The target is a DUF1802 family protein from Alicyclobacillaceae.

Target sequence: MSVSFRSFSVDVHSPHLPVKEVALKEWAVCIEGIAAGDQTVLIRKGGITEETREFRLEEQSFYLYPTYEHQRADLIKPGYQDVLAKTLEGRELPPKQVTITHVGHVTDDIVIKDDAELLKKFDAYHVMTHNYAEERLNWQSDRPLHILLLRAYRLTNPKTIDVSADYTGCKSWITLADPIHDTDLEPVISTERYEELREEILRSVGLWHEHDPRAKHGSHS

Starting binder sequence: MDIKKVIKHIKELIKLFKENEKEIPYNKKLFKFFKKEIDLLWKVFYDYLDKFEKEDKKKFYFYFDKFEFLFLAGELKYQKVQKQ

Predicted structure:
């Protein structure tokens, strides 16, 4: 069996800010796709040997941290090339500041070990080319690929932060030095639309099963 | 592979790219030269970098990220010019 699967209990109606200030680095152009409602999955390779980038059960929510280095035009769909170009305007590397605009809540983690045909079933749900997923699957092929189904929320009051030396380097997960507060969260797409996409994706890969439709609120009060 | 030589080469590529930045979108041979160089550096990144000392890797990342960012901006301009 080349695929495994986990679903998480997530209250998609009453989201909350990540309490541990955990952020996931993602290409700025992909965050723009998420912000537009054009992307509902993340494609991630398992942890690097020197760093454990395990998805923690109690921290299925995280900030999206935009990265500008290593974006590749040949791995982005034609319709997002102008968006990619816009992410570069007026910037120099390393950036002195970045703006945190979104939070992601993962509802499902699909683990793929060696099935390239299965990757095609996710092509409609992200702004990268098929080659993006295939390159990641084949890189360090003894490590599985993770497809994360993500409910995204925008910060109504985005936070510009200074880039710390701790945020740089070849690591995916960081902890922000200062808490983000004084903001609400607004969903990028409706709950109904997200659940429709989620069901569609899971059915396409043979993983759909009955799920409790009741969203969990953050408290029992 | 001599990573210190690679890092020195990247520094020279950055200088050369900046000196020619306005011409690159309009000069196919010049663009293809830098394209070949970035492709070779991606190979170093994926295939060889894990074999080097931490400080050399950090230096490589610093200069490679700078060059790659410049190249991407130039590549997008080149593509736009070619479509006209």
């Amino acid at each position: 069996m080349s695929v495994s699967f986990r679903s998480f209990s997530v209250d998609v109606h009453s989201p909350h800010l990540p309490v541990k200030e955990v952020a996931l680095k993602e290409w700025a152009v992909c965050i723009e796709g998420i912000a537009a409602g054009d992307q509902t999955v993340l494609i991630r390779k398992g942890g690097i040997t020197e760093e454990t980038r395990e998805f923690r059960l109690e921290e299925q929510s995280f900030y999206l941290y935009p990265t500008y280095e290593h974006q590749r035009a040949d791995l982005i769909k034609p319709g997002y090339q102008d968006v990619l170009a816009k992410t570069l305007e007026g910037r120099e590397l390393p950036p002195k500041q970045v703006t945190i605009t979104h939070v992601g809540h993962v509802t499902d983690d699909i683990v793929i070990k060696d099935d390239a045909e299965l990757l095609k079933k996710f092509d409609a749900y992200h702004v990268m080319t098929h080659n993006y997923a295939e390159e990641r699957l084949n890189w360090q092929s003894d490590r599985p690929l993770h497809i994360l189904l993500l409910r995204a929320y925008r910060l109504t009051n985005p936070k510009t932060i200074d880039v710390s030396a701790d945020y740089t380097g070849c690591k995916s997960w960081i902890t922000l030095a200062d808490p983000i507060h004084d903001t609400d969260l607004e969903p990028v797409i409706s709950t109904e639309r997200y659940e429709e996409l989620r069901e569609e994706i899971l059915r396409s890969v043979g993983l759909w099963h009955e799920h409790d439709p009741r969203a969990k609120h953050g408290s029992h009060s | 592979m001599d990573i210190k030589k690679v890092i020195k080469h990247i520094k020279e590529l950055i200088k050369l790219f900046k000196e020619n930045e306005k011409e690159i979108p309009y000069n196919k041979k010049l663009f293809k030269f830098f394209k070949k160089e970035i492709d070779l550096l991606w190979k170093v990144f994926y295939d060889y970098l894990d074999k080097f000392e931490k400080e050399d890797k950090k230096k490589f990342y610093f200069y490679f990220d700078k060059f790659e960012f410049l190249f991407l901006a130039g590549e997008l301009k080149y593509q736009k010019v070619q479509k006209q």

Every structure and effect described here came from computational prediction, and none was measured.

The first mutant swapped D to Q at position 50, D to L at position 65 and L to K at position 76. D50 had grazed target Q140, D65 had hydrogen-bonded to target H70 beside the like-charged E69, and L76 had rested on target L84 and A85. From what the model said, these swaps likely diminished binding greatly. No reliable complex emerged. Putting a charged lysine against a hydrophobic patch was a plausible cause, though the swaps were not separated.

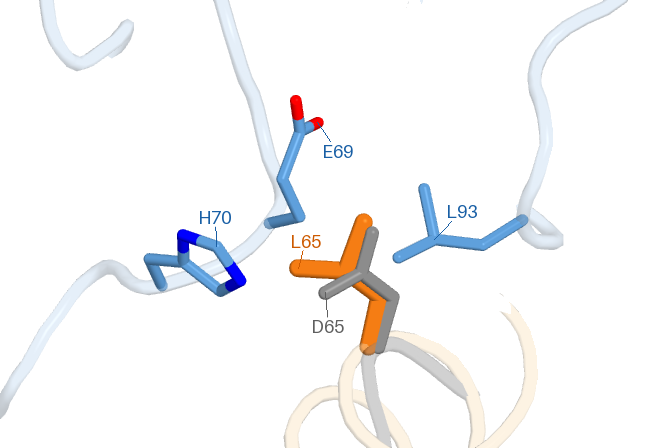
D to L at binder position 65 near target E69, H70 and L93, overlaid on the earlier pose, with the old side chain gray, the new one orange and target residues blue. Dashes in these pictures mark polar contacts in a single prediction; the text goes by what most predictions agree on, which may be fewer bonds.

The second mutant swapped F to A at position 45, F to D at position 69 and L to M at position 72. On the target, F45 had touched H70, F69 had nestled among Y68, L88, R91 and L93, and L72 had met Q71, A73, L84 and L88. Predicted affinity fell steeply relative to the working design, still the starting sequence. The model could not settle on a binding mode, perhaps because aspartate is costly to bury where an aromatic ring once sat.

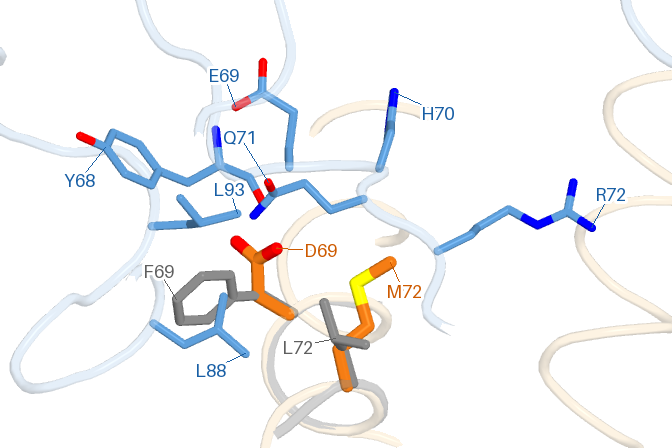
L to M at binder position 72 and F to D at position 69, overlaid on the earlier pose near target Y68, H70, Q71, L88 and L93.

Next came F to E at position 69, in that same pocket, and A to G at position 73, where the binder's alanine had brushed target L88. This mutant gave a large predicted affinity loss, and its placement was uncertain. Glutamate probably suited the greasy pocket poorly, and glycine may have loosened the helix.

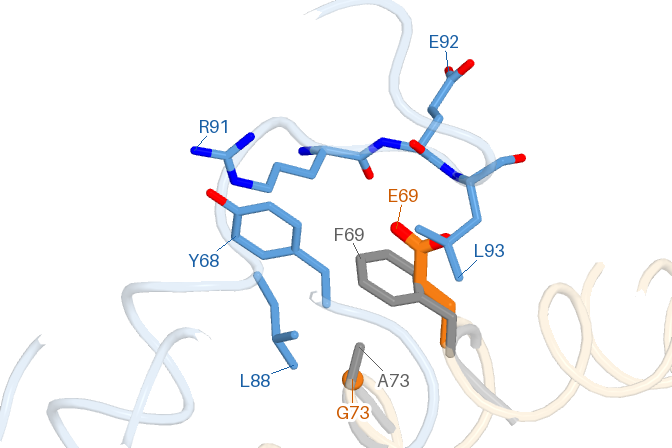
F to E at binder position 69 and A to G at position 73, overlaid on the earlier pose near target Y68, L88, R91 and L93.

Another mutant swapped Y to F at position 61 and K to Q at position 66. Y61 had leaned on target C170, while K66 had just reached target L93 and P94. Introducing the pair sharply decreased predicted affinity and left no trustworthy pose. The old contacts did not explain so large an effect.

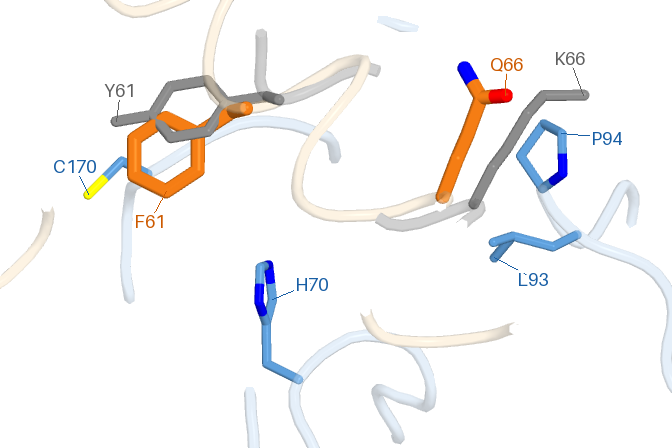
Y to F at binder position 61 and K to Q at position 66, with target H70, L93, P94 and C170.

The fifth mutant swapped F to M at position 45, beside target H70, and L to P at position 72, facing target Q71, A73, L84 and L88. By the model's account, binding likely weakened greatly, and no dependable arrangement was found. Proline lacks the backbone NH that a helix needs, so it may have distorted the binder's third helix, which supplied most of the interface.

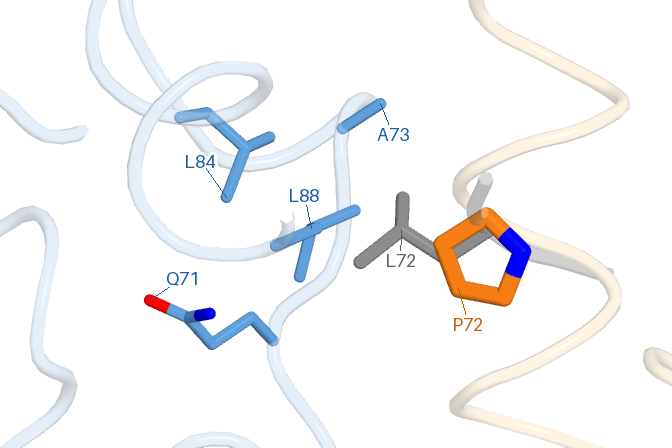
L to P at binder position 72, overlaid on the earlier pose near target Q71, A73, L84 and L88.

The following mutant swapped D to T at position 65, L to H at position 72 and E to A at position 75. D65 had sat against target E69 and H70, L72 had reached the target's leucine patch, and E75 had skimmed target A73. Computed affinity dropped far below that of the working design, with no clear docking. A polar histidine beside target L84 and L88 may have contributed.

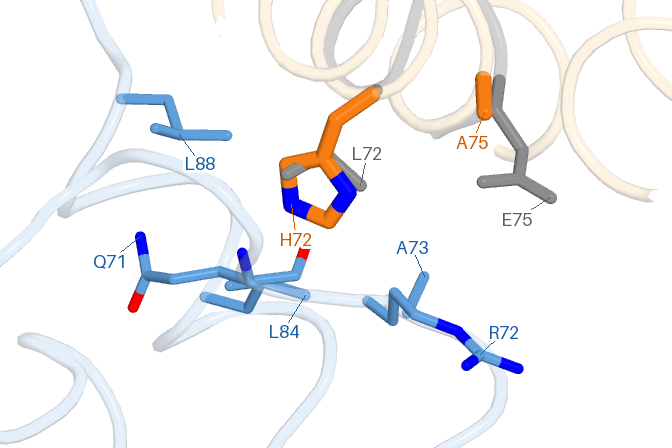
L to H at binder position 72 and E to A at position 75, with target Q71, R72, A73, L84 and L88.

In the binder's second helix, the next swaps were W to D at position 42 and F to H at position 45. Both rings had touched target H70, and W42 had also lain against target R72. The result was a predicted affinity loss. D42 formed a salt bridge with target R72 and H45 met target I48, while binder K35 ended up near the like-charged R72 and binder L72 left target L84. The salt bridge apparently could not replace the aromatic cover around target H70.

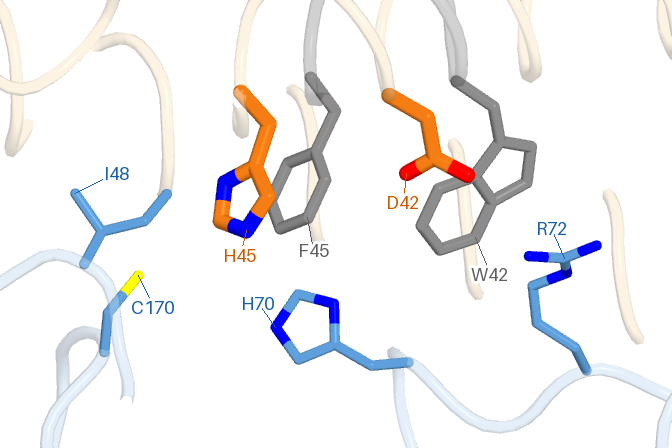
F to H at binder position 45 and W to D at position 42, with target I48, H70, R72 and C170.

The eighth mutant swapped D to G at position 65 and L to V at position 72. D65 had bonded to target H70 next to the acidic E69, and L72 had spanned target Q71, A73, L84 and L88. Introducing these swaps increased predicted affinity, and this mutant became the working design. G65 only grazed target E69, H70 and L93, and V72 kept L88. Binder Y61 gained a backbone hydrogen bond to target H70, Y46 bonded to target E135, and F45 moved from target H70 to W139. Less charge repulsion and less bulk may have let the helix seat better, though neither swap was tested alone.

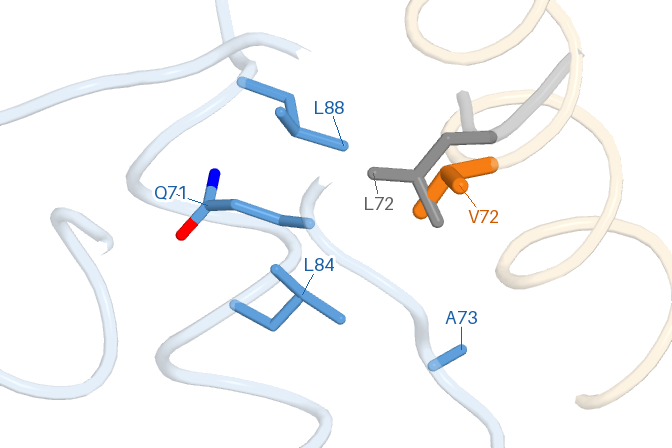
L to V at binder position 72, with target Q71, A73, L84 and L88.

On that background came K to R at position 57 and K to E at position 58. K57 had hydrogen-bonded to the backbone of target I48, while K58 had no steady partner. According to the model, the pair likely enhanced binding, and both swaps joined the working design. R57 lightly touched target I48 and T49, E58 settled against T49, and binder K80 lost a salt bridge to target D82. The new contact at position 58 may have helped, but the contacts gave no clear explanation.

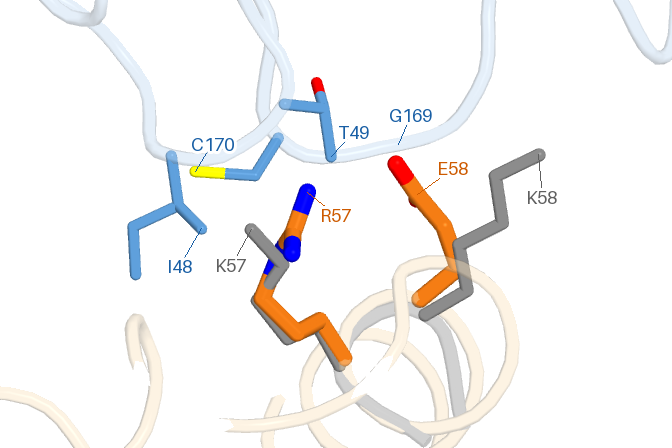
K to E at binder position 58 and K to R at position 57, with target I48, T49, G169 and C170.

The tenth mutant swapped F to Y at position 69 and A to P at position 73. F69 had filled the pocket of target Y68, L88, R91 and L93, and the alanine had brushed L88. Relative to the working design, predicted affinity fell. Y69 hydrogen-bonded to the backbones of target L88 and R91 but no longer lay against Y68, and P73 pressed on L88. Despite further polar contacts elsewhere, burying a hydroxyl or straining the helix with proline may have cost more than was gained.

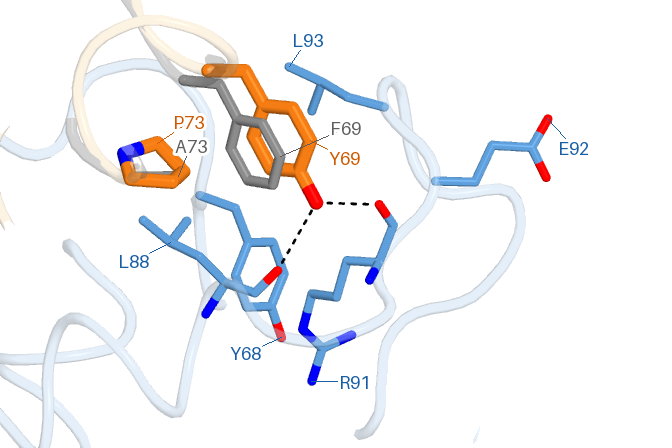
F to Y at binder position 69 and A to P at position 73, with target Y68, L88, R91 and L93.

Then came F to N at position 62 and E to D at position 75. F62 had rested on target P94, and E75 had skimmed target A73. This mutant registered a predicted affinity loss. N62 left P94 and only brushed target G169, while D75 behaved much like the glutamate. Aromatic rings stack well on proline, so losing that pairing was the likelier cause.

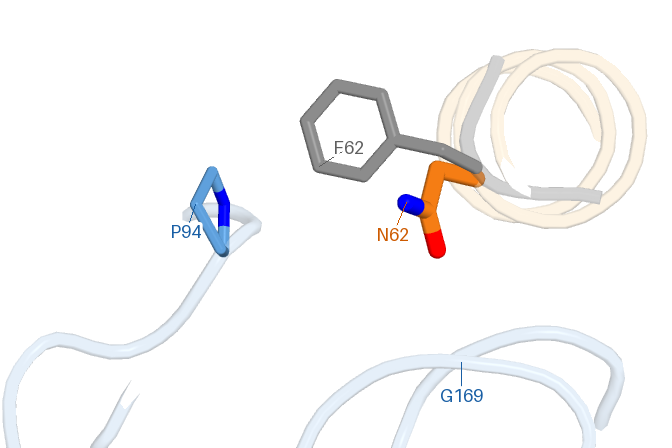
F to N at binder position 62, with target P94 and G169.

The next mutant swapped Y to S at position 61 and E to L at position 75. Y61 had lain against target H70, G169 and C170, whereas E75 had made only slight contact with target A73. Introducing these swaps greatly decreased predicted affinity, and the binder's position became uncertain. Serine was probably too small to fill the ring's space.

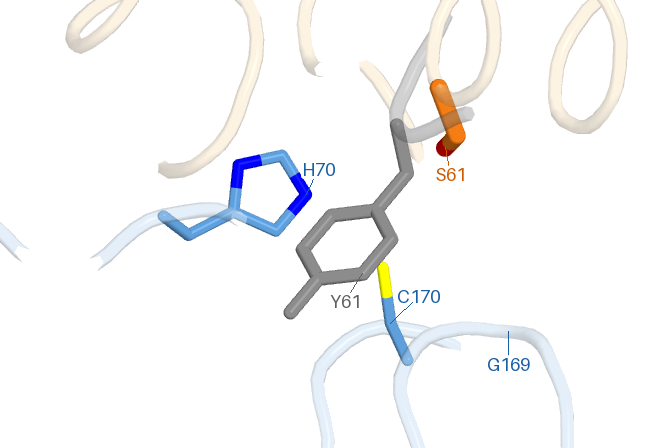
Y to S at binder position 61, with target H70, G169 and C170.

Another paired F to S at position 64 with A to G at position 73. F64 had flanked target H70, and the alanine had grazed target L88. From the model's output, binding likely diminished greatly, with no credible complex. Lost aromatic cover for H70, a floppier helix, or both could have been responsible.

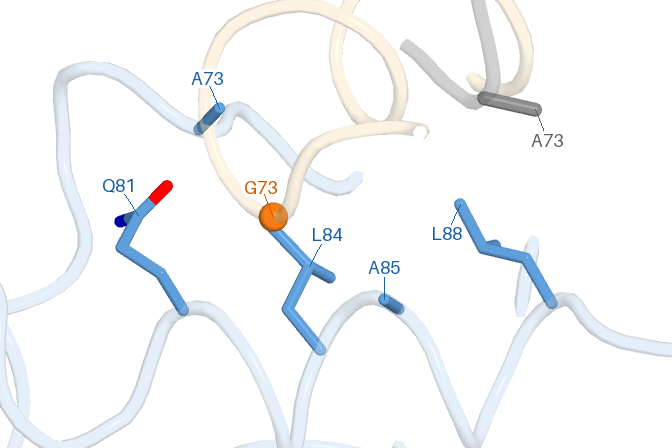
A to G at binder position 73, overlaid on the earlier pose near target A73, Q81, L84, A85 and L88.

A further mutant swapped F to D at position 62, F to V at position 69 and E to V at position 75. The old residues had met target P94, the pocket around target L88 and L93, and the edge of target A73, respectively. Predicted affinity fell far below that of the working design, and no pose was convincing. Removing both rings probably stripped away too much nonpolar contact.

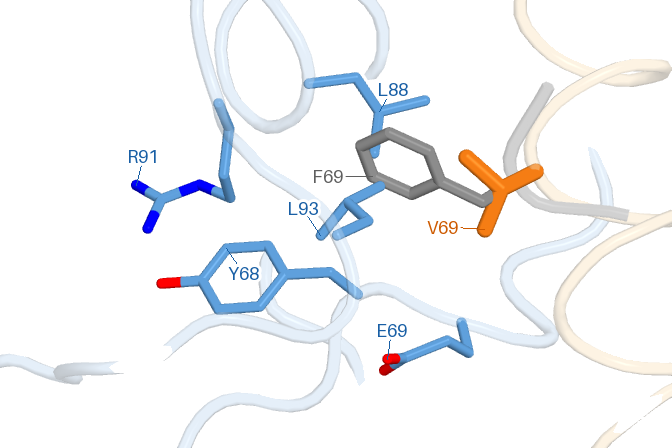
F to V at binder position 69, with target Y68, E69, L88, R91 and L93.

The fifteenth mutant swapped E to K at position 12, Y to F at position 61 and E to N at position 68. E12 had no steady target contact, Y61 had met target H70, G169 and C170, and E68 had hydrogen-bonded to H70. The result was a predicted affinity gain, and all three swaps were kept. K12 stayed clear of the target, F61 preserved the tyrosine's contacts, and N68 hydrogen-bonded to the backbones of target E69 and Q71, while binder F45 lost touch with target W139. A neutral amide may have suited this spot near target E69 better than an acid, though its effect was not isolated. The earlier loss with F61 therefore probably reflected the accompanying Q66 or the different background.

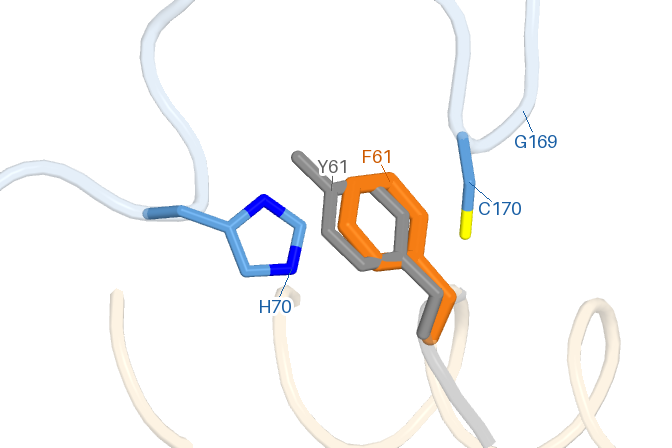
Y to F at binder position 61, with target H70, G169 and C170.

That mutant was the best overall, with a confidently modelled interface and far stronger predicted binding than the start. It carried K12, R57, E58, F61, G65, N68 and V72.

Final binder sequence: MDIKKVIKHIKKLIKLFKENEKEIPYNKKLFKFFKKEIDLLWKVFYDYLDKFEKEDREKFFFYFGKFNFLFVAGELKYQKVQKQ

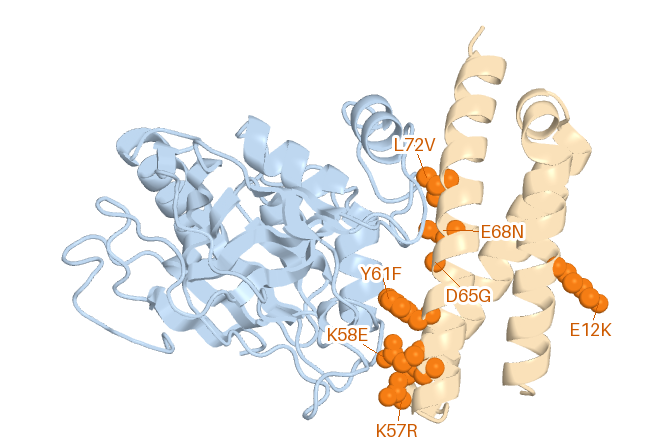
The final complex, with the target pale blue, the binder pale orange and side chains that differ from the start as orange spheres.

For this target, the predictions favored aromatic binder residues at positions 42, 61 and 64 around target H70, F62 against target P94, and F69 among target Y68, L88, R91 and L93. Aliphatic V72 and L76 covered the patch of target L84, A85 and L88. Near the target's acidic E69, small or neutral residues were preferred, with G65 and N68 offering backbone-mediated hydrogen bonds. In the final model, binder Y46 bonded to target E135 and W139, D50 to target R53 and Q140, and E58 to the backbone of target C170.

The predictions disfavored mutants that traded the central rings for small or polar residues, placed charges against the hydrophobic patch, or put proline at position 72 or 73 or glycine at 73. Because every swap came with others, these preferences remained inferences.